# Nanobody mutations against a RES domain-containing protein

An alanine in a strand of the target, a RES domain-containing protein from Alphaproteobacteria, lay at the center of the site, where it met both the backbone and the side chains of a nanobody (VHH) binder. All structures and binding effects described here were computed, and none was checked by experiment.

Target sequence: MGSSGRVHDRAILDALEAADVVSFSQTVWRITRSGRDPIRGSAADGRWSPGGTVEVLYTSSLEREGALAEIGFRLSLEPVWPSRIAHEIHEIGVQAQRTLHLADMASLGPLGIDVSRYTSFDYTATQAVAAAAHFLEFDGLIVPSARHQSQNLVIFMDRDAAGTLDVRASEAVDWNAWRQGRIV

Starting nanobody: EVQLVESGGGVVQPGGSLRLSCAASGFTFSDYFLYWYRQAAGIERELIASINTGGTASYVDSVKGRFTISRDNSENTMYLQMNSLRAEDTGLYYCASLGAVTGGASRGGRYWGQGTLVTVSS

Co-folded model of the target and the binder:
């Protein structure tokens, strides 16, 4: 009742135990507001939040341009362009041992995720999958980006992969120049 | 050697004004975002203002409308005009720089000045 365990859908648990699991040592990109700790997770409700007090680090992309595109899209919904808030992009090394590879949209349907609504802000199905993945002790998930043809790494901050996070470089993002550089 | 040198700090009364300067050398100034941070006693350094390579400024809410960041690329100098100063603005003010990305190329790391002290007291 209180902080006791979540009830998990048996079909989701079974599907995750049959899913592809990968280990990797590679670079991810994350964008933050300037002055923020780039490897600090958040327990706020996100698409892949397992709920409760579990903090999650949402990397913006396994590809640098994917990170820029994902945040650039979000900022384009605001009334003022370019953003008056300074942002930095961070290059972060990660070593993850047990990560669910759900990076193909076809992988999401069997988990109860309506892929036609994947870009929506209704996170109920993805959060149920994240909660089950966390319960099964995975480090995190590799999932499709909602906004770019790339993949995101989602890290549960109470797992061993969190201790491997290594900020290798940081750069300021010039949003106006970035948008102009995308025009052919 | 990269250097950032702050100046212009001092003691002012509440409601007063100060203008801080940050003189830079050792890098291509026009290619960098520039930042002002402040640090009150016993607290972590906080970002308060930034200015991009094209001169567009950003501010935290606590200083917006009172502080103005600017840059003069011909003089390799950044400024912070601080108006309507309050006691809570008291602290050590740092300038910082970080190379900008515009589509691929990375332009070095973050550099810090030594700080200039601002005291707002009656």
């Amino acid at each position: 009742m209180g902080s006791s365990g979540r009830v998990h859908d048996r079909a989701i648990l079974d599907a995750l135990e049959a899913a592809d699991v990968v280990s990797f040592s590679q670079t991810v990109w994350r964008i933050t507001r300037s002055g923020r700790d780039p490897i600090r997770g958040s327990a706020a409700d996100g698409r892949w939040s397992p709920g409760g007090t579990v903090e999650v680090l949402y990397t913006s992309s396994l590809e640098r341009e994917g990170a820029l595109a994902e945040i650039g899209f979000r900022l384009s919904l605001e009334p003022v362009w370019p953003s008056r808030i300074a942002h930095e992009i961070h290059e972060i090394g990660v070593q993850a041992q047990r990560t669910l590879h759900l990076a193909d949209m076809a992988s999401l349907g069997p988990l109860g995720i309506d892929v036609s609504r994947y870009t929506s802000f209704d996170y109920t199905a993805t959060q149920a999958v994240a909660a089950a993945a966390h319960f099964l002790e995975f480090d995190g998930l590799i999932v499709p980006s909602a906004r770019h043809q790339s993949q995101n790494l989602v890290i549960f901050m109470d797992r061993d992969a969190a201790g491997t996070l290594d900020v290798r470089a940081s750069e300021a993002v010039d949003w106006n120049a970035w948008r102009q550089g995308r025009i052919v | 050697e990269v250097q950032l040198v702050e100046s212009g700090g001092g003691v002012v009364q509440p409601g007063g004004s100060l203008r801080l300067s940050c003189a830079a050398s050792g890098f291509t100034f026009s290619d960098y975002f520039l930042y002002w941070y402040r640090q009150a006693a016993g607290i972590e350094r906080e970002l308060i203002a930034s200015i991009n390579t094209g001169g567009t400024a950003s501010y935290v809410d606590s200083v917006k409308g009172r502080f103005t960041i600017s840059r003069d690329n011909s003089e390799n100098t950044m400024y912070l005009q601080m108006n309507s100063l309050r006691a809570e603005d008291t602290g050590l003010y740092y300038c910082a720089s970080l190379g900008a990305v515009t589509g691929g190329a990375s332009r070095g790391g973050r550099y810090w000045g030594q700080g200039t002290l601002v005291t707002v007291s009656s």

Residues are numbered sequentially along each chain, not by an antibody scheme. The central alanine, target A172, formed backbone hydrogen bonds with G99 and V101 in the binder's CDR3. Nearby, CDR1 rested against target A172 to D174, CDR2 reached target R84, I85 and D174, and the framework met target S34. Each mutation was made on the parent sequence, meaning the best design up to that point, and compared with it.

1. S106G was predicted to bind worse and was dropped. This CDR3 serine had rested against target E171 and formed a hydrogen bond with it, which glycine has no hydroxyl to provide. The lost contact or a more flexible loop may have been responsible, but the variant could not be placed reliably on the target.

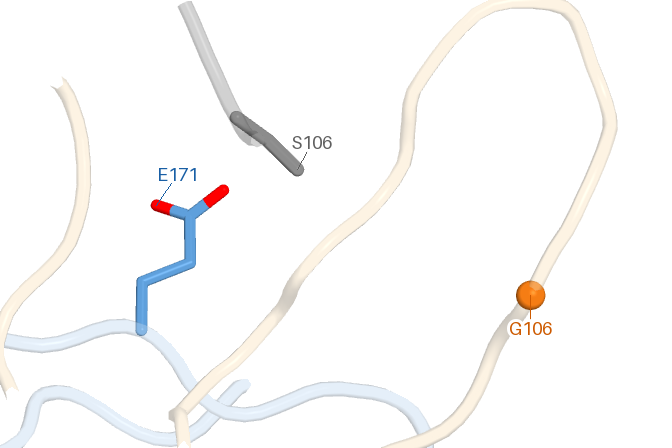
S106G is overlaid on the parent's pose beside target E171, with the old side chain in gray, the new residue in orange and the target in blue. Here and below, any dashes link polar atoms that lie close in one sampled model; only those that persist from model to model count as bonds in the text.

2. The calculation disfavored A57T, so alanine stayed. This CDR2 position had only grazed target R84. Threonine adds a hydroxyl and a branch close to the backbone, but no dependable model of the complex emerged, and the faint original contact did not explain the result.

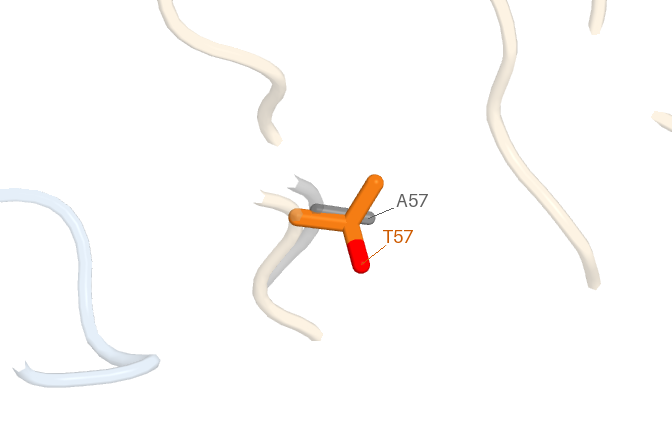
A57T is overlaid on the parent's pose, with no target residue near enough to draw.

3. G103Y was computed to be unfavorable and was discarded. The glycine, in CDR3, had made no consistent contact with the target, and the variant's binding position was uncertain. Glycine allows backbone angles that tyrosine adopts poorly, so the loop's shape may have suffered.

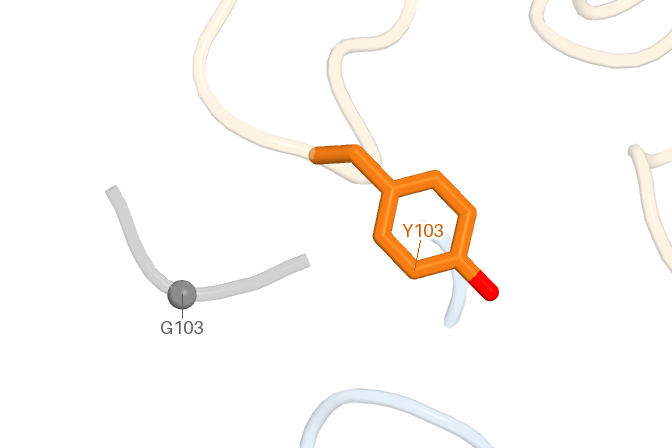
G103Y is superimposed on the parent's pose, with no target residue within drawing range.

4. With L98N, the nanobody was predicted to bind worse, and leucine was retained. In CDR3 it had lain against target E88, S170, E171 and A172. Even polar residues offer carbon surface to a leucine, and asparagine's shorter, polar side chain probably covered that surface less well. The variant had no clear placement in which to check this.

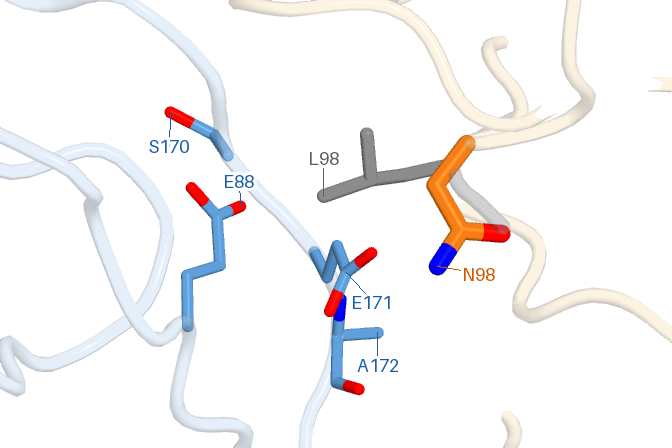
L98N is laid onto the parent's pose among target E88, S170, E171 and A172.

5. A105Y was disfavored by the calculation, leaving the starting design as the parent sequence. This CDR3 alanine had no lasting contact with the target, and the tyrosine variant gave no trustworthy complex. The large ring may have been hard to accommodate, though the contacts did not establish a cause.

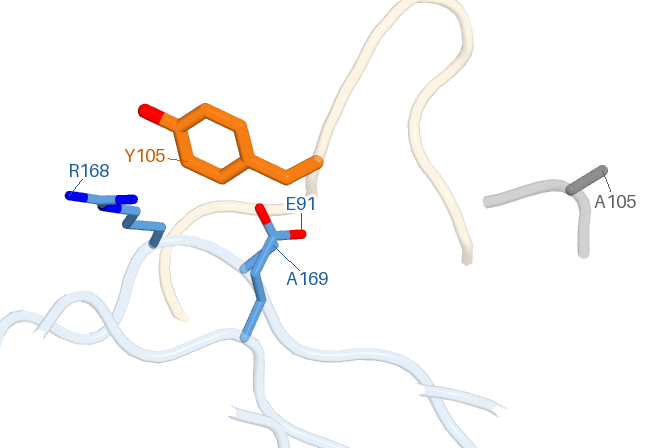
A105Y is laid onto the parent's pose near target E91, R168 and A169.

6. G99R was predicted to bind better and entered the parent sequence. The CDR3 arginine kept glycine's backbone hydrogen bond to target A172 and gained no side-chain contact. Elsewhere, binder V101 stopped touching target R64, and binder S106 lost its hydrogen bond to target E171, which suggested that this bond was dispensable. The contacts did not account for the gain. A stiffer loop or a positive charge near an acidic stretch of the target might have contributed.

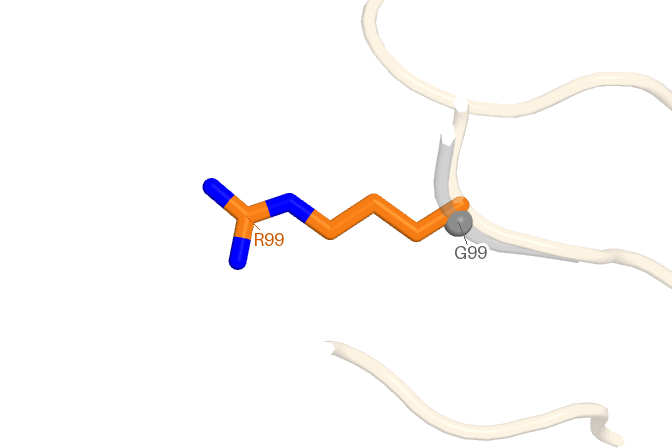
G99R is shown in close-up, with no target residue close enough to appear.

7. V101L was computed to be favorable and was carried forward with G99R. The CDR3 valine had touched target E171 and V173. Leucine gave up V173 but reached target R64, L68, I89 and I183, while keeping the E171 contact and the backbone hydrogen bond to target A172. Its extra carbon apparently let it settle into a largely hydrophobic patch that valine was too short to fill.

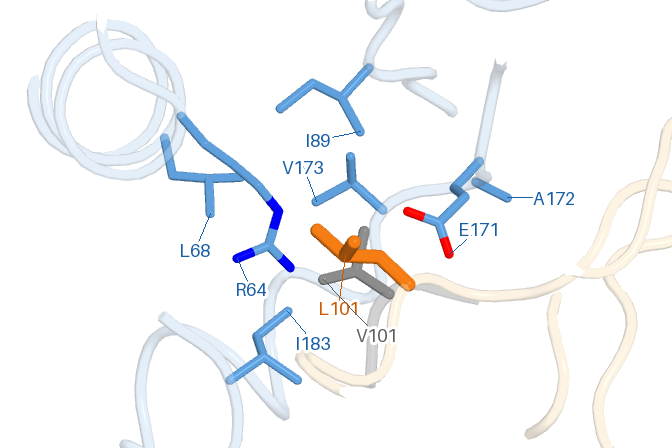
V101L is shown with target R64, L68, I89, E171, A172, V173 and I183.

8. The calculation strongly disfavored L98I, and it was not kept. Leucine had still been seated on target E88, S170, E171 and A172, whereas the isoleucine variant could not be positioned with confidence. The two are equal in size and both hydrophobic, but isoleucine branches nearer the backbone. Together with L98N, this suggested that the position depended on leucine's shape as well as its nonpolar character.

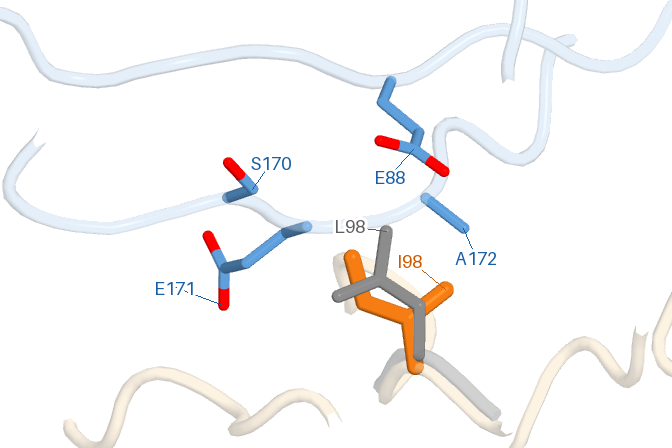
L98I is shown against target E88, S170, E171 and A172.

9. A57D was predicted to bind about as well as the parent sequence, which stayed unchanged. Where the CDR2 alanine had only brushed target R84, aspartate formed a salt bridge and a backbone hydrogen bond with it. The cost of stripping water from the charged groups may have offset these bonds. The position thus appeared to tolerate aspartate better than it had threonine, although the two were tried on different parents.

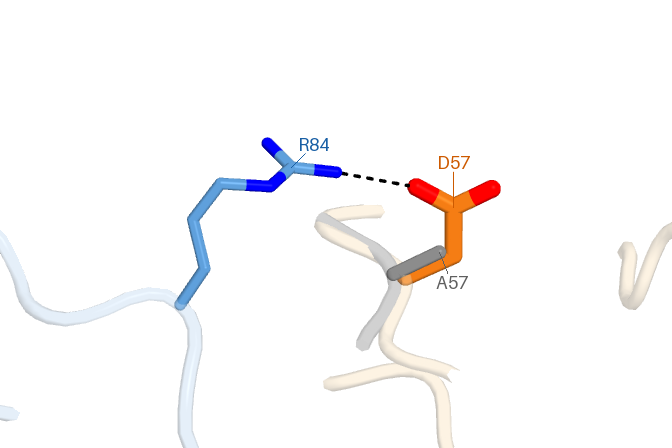
A57D is shown beside target R84.

10. G54D was favored by the calculation and joined G99R+V101L in the parent sequence. The CDR2 glycine had no regular partner on the target, and aspartate made only glancing contact with target N176, too little to explain the improvement. Replacing glycine may have steadied the loop.

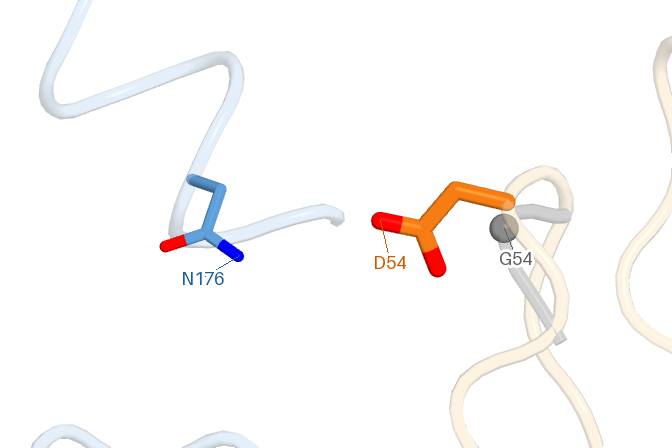
G54D is shown next to target N176.

11. Y35Q was predicted to bind far worse and was rejected. The CDR1 tyrosine had lightly touched target S34, E88 and A172. Glutamine gained a hydrogen bond to target E88, but binder S58 lost its bond to the backbone of target R84, and binder R107 came close to target R64, another positive charge. These wider shifts suggested that the ring had helped set the nanobody's orientation despite its light contacts.

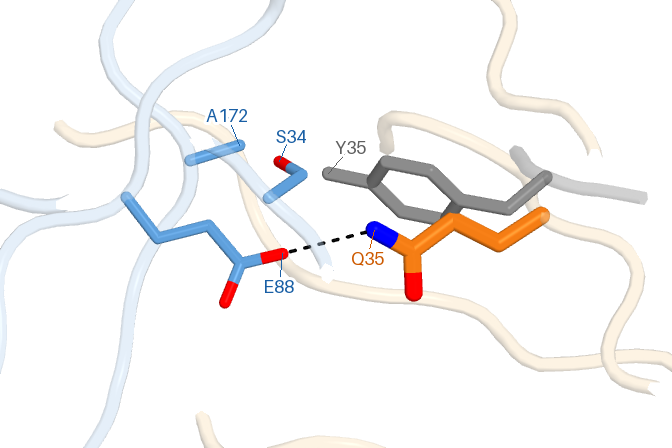
Y35Q is shown with target S34, E88 and A172.

12. F33L was computed to be highly unfavorable, so phenylalanine remained. Its ring, in CDR1, had lain across target A172, V173 and D174, and the leucine variant found no convincing binding position. Leucine is also hydrophobic, but it probably could not replace the broad, flat face of the ring.

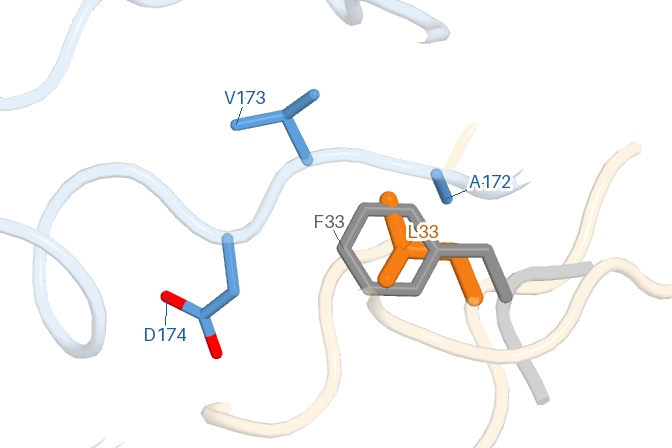
F33L is shown against target A172, V173 and D174.

13. T53Q was computed to be roughly neutral and was not adopted. Threonine and glutamine at this CDR2 position both just skimmed target D174. The hydrogen bond that threonine had made there in the starting design was already absent from the parent, so there was probably little to lose.

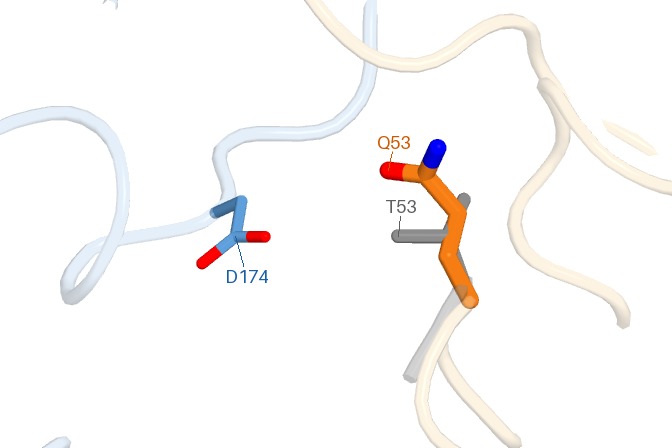
T53Q is shown beside target D174.

14. L98N, now made on the G54D+G99R+V101L parent, was predicted to bind far worse and was dropped again. Leucine had kept its contacts with target E88, S170, E171 and A172, while the asparagine variant again lacked a reliable placement. The gains elsewhere evidently had not relieved the need for this leucine.

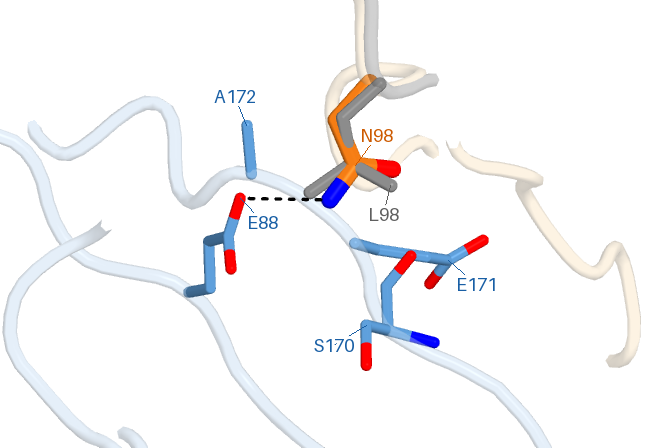
L98N is shown among target E88, S170, E171 and A172.

15. F33Y was strongly disfavored by the calculation and was discarded. Tyrosine stayed against target A172 and formed a hydrogen bond to the backbone of target V173, but lost phenylalanine's packing against V173 and D174. Accommodating the hydroxyl may have displaced the ring. With F33L, this pointed to a preference for a plain aromatic side chain.

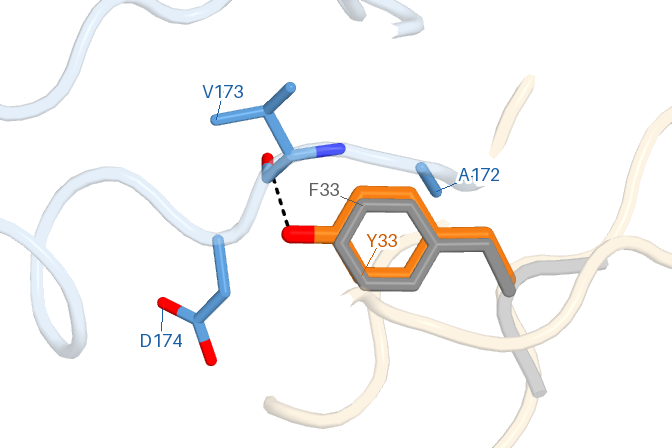
F33Y is shown with target A172, V173 and D174.

The best design was G54D+G99R+V101L. It was predicted to bind far better than the starting nanobody, with moderate confidence in the modeled interface.

Final nanobody: EVQLVESGGGVVQPGGSLRLSCAASGFTFSDYFLYWYRQAAGIERELIASINTDGTASYVDSVKGRFTISRDNSENTMYLQMNSLRAEDTGLYYCASLRALTGGASRGGRYWGQGTLVTVSS

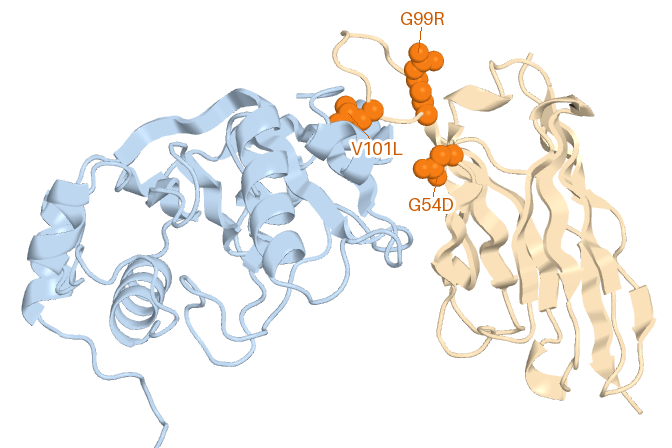
The whole final complex is shown with the target in pale blue, the binder in pale orange and the side chains of G54D+G99R+V101L as orange spheres.

Overall, the predictions favored a binder whose CDR3 backbone paired with target A172 through positions 99 and 101, surrounded by closely fitting nonpolar side chains. These were binder L101 in the patch around target L68, I89 and I183, binder L98 across target E88 and S170 to A172, and binder F33 over target A172 to D174. Around this core, binder R110 formed a salt bridge with target E88, binder S58 and R107 bonded to the backbone of target R84 and R168, respectively, and framework Y37 and L47 met the target loop at S34 and G35. The calculation also preferred binder Y35, R99 and D54, for reasons their direct contacts left unclear. It argued against reshaping binder L98 or F33, placing tyrosine at 103 or 105, and introducing threonine at 57 or glycine at 106. New polar bonds from binder positions 33, 35 and 57 brought no predicted gain, whereas extending a hydrophobic side chain at 101 did.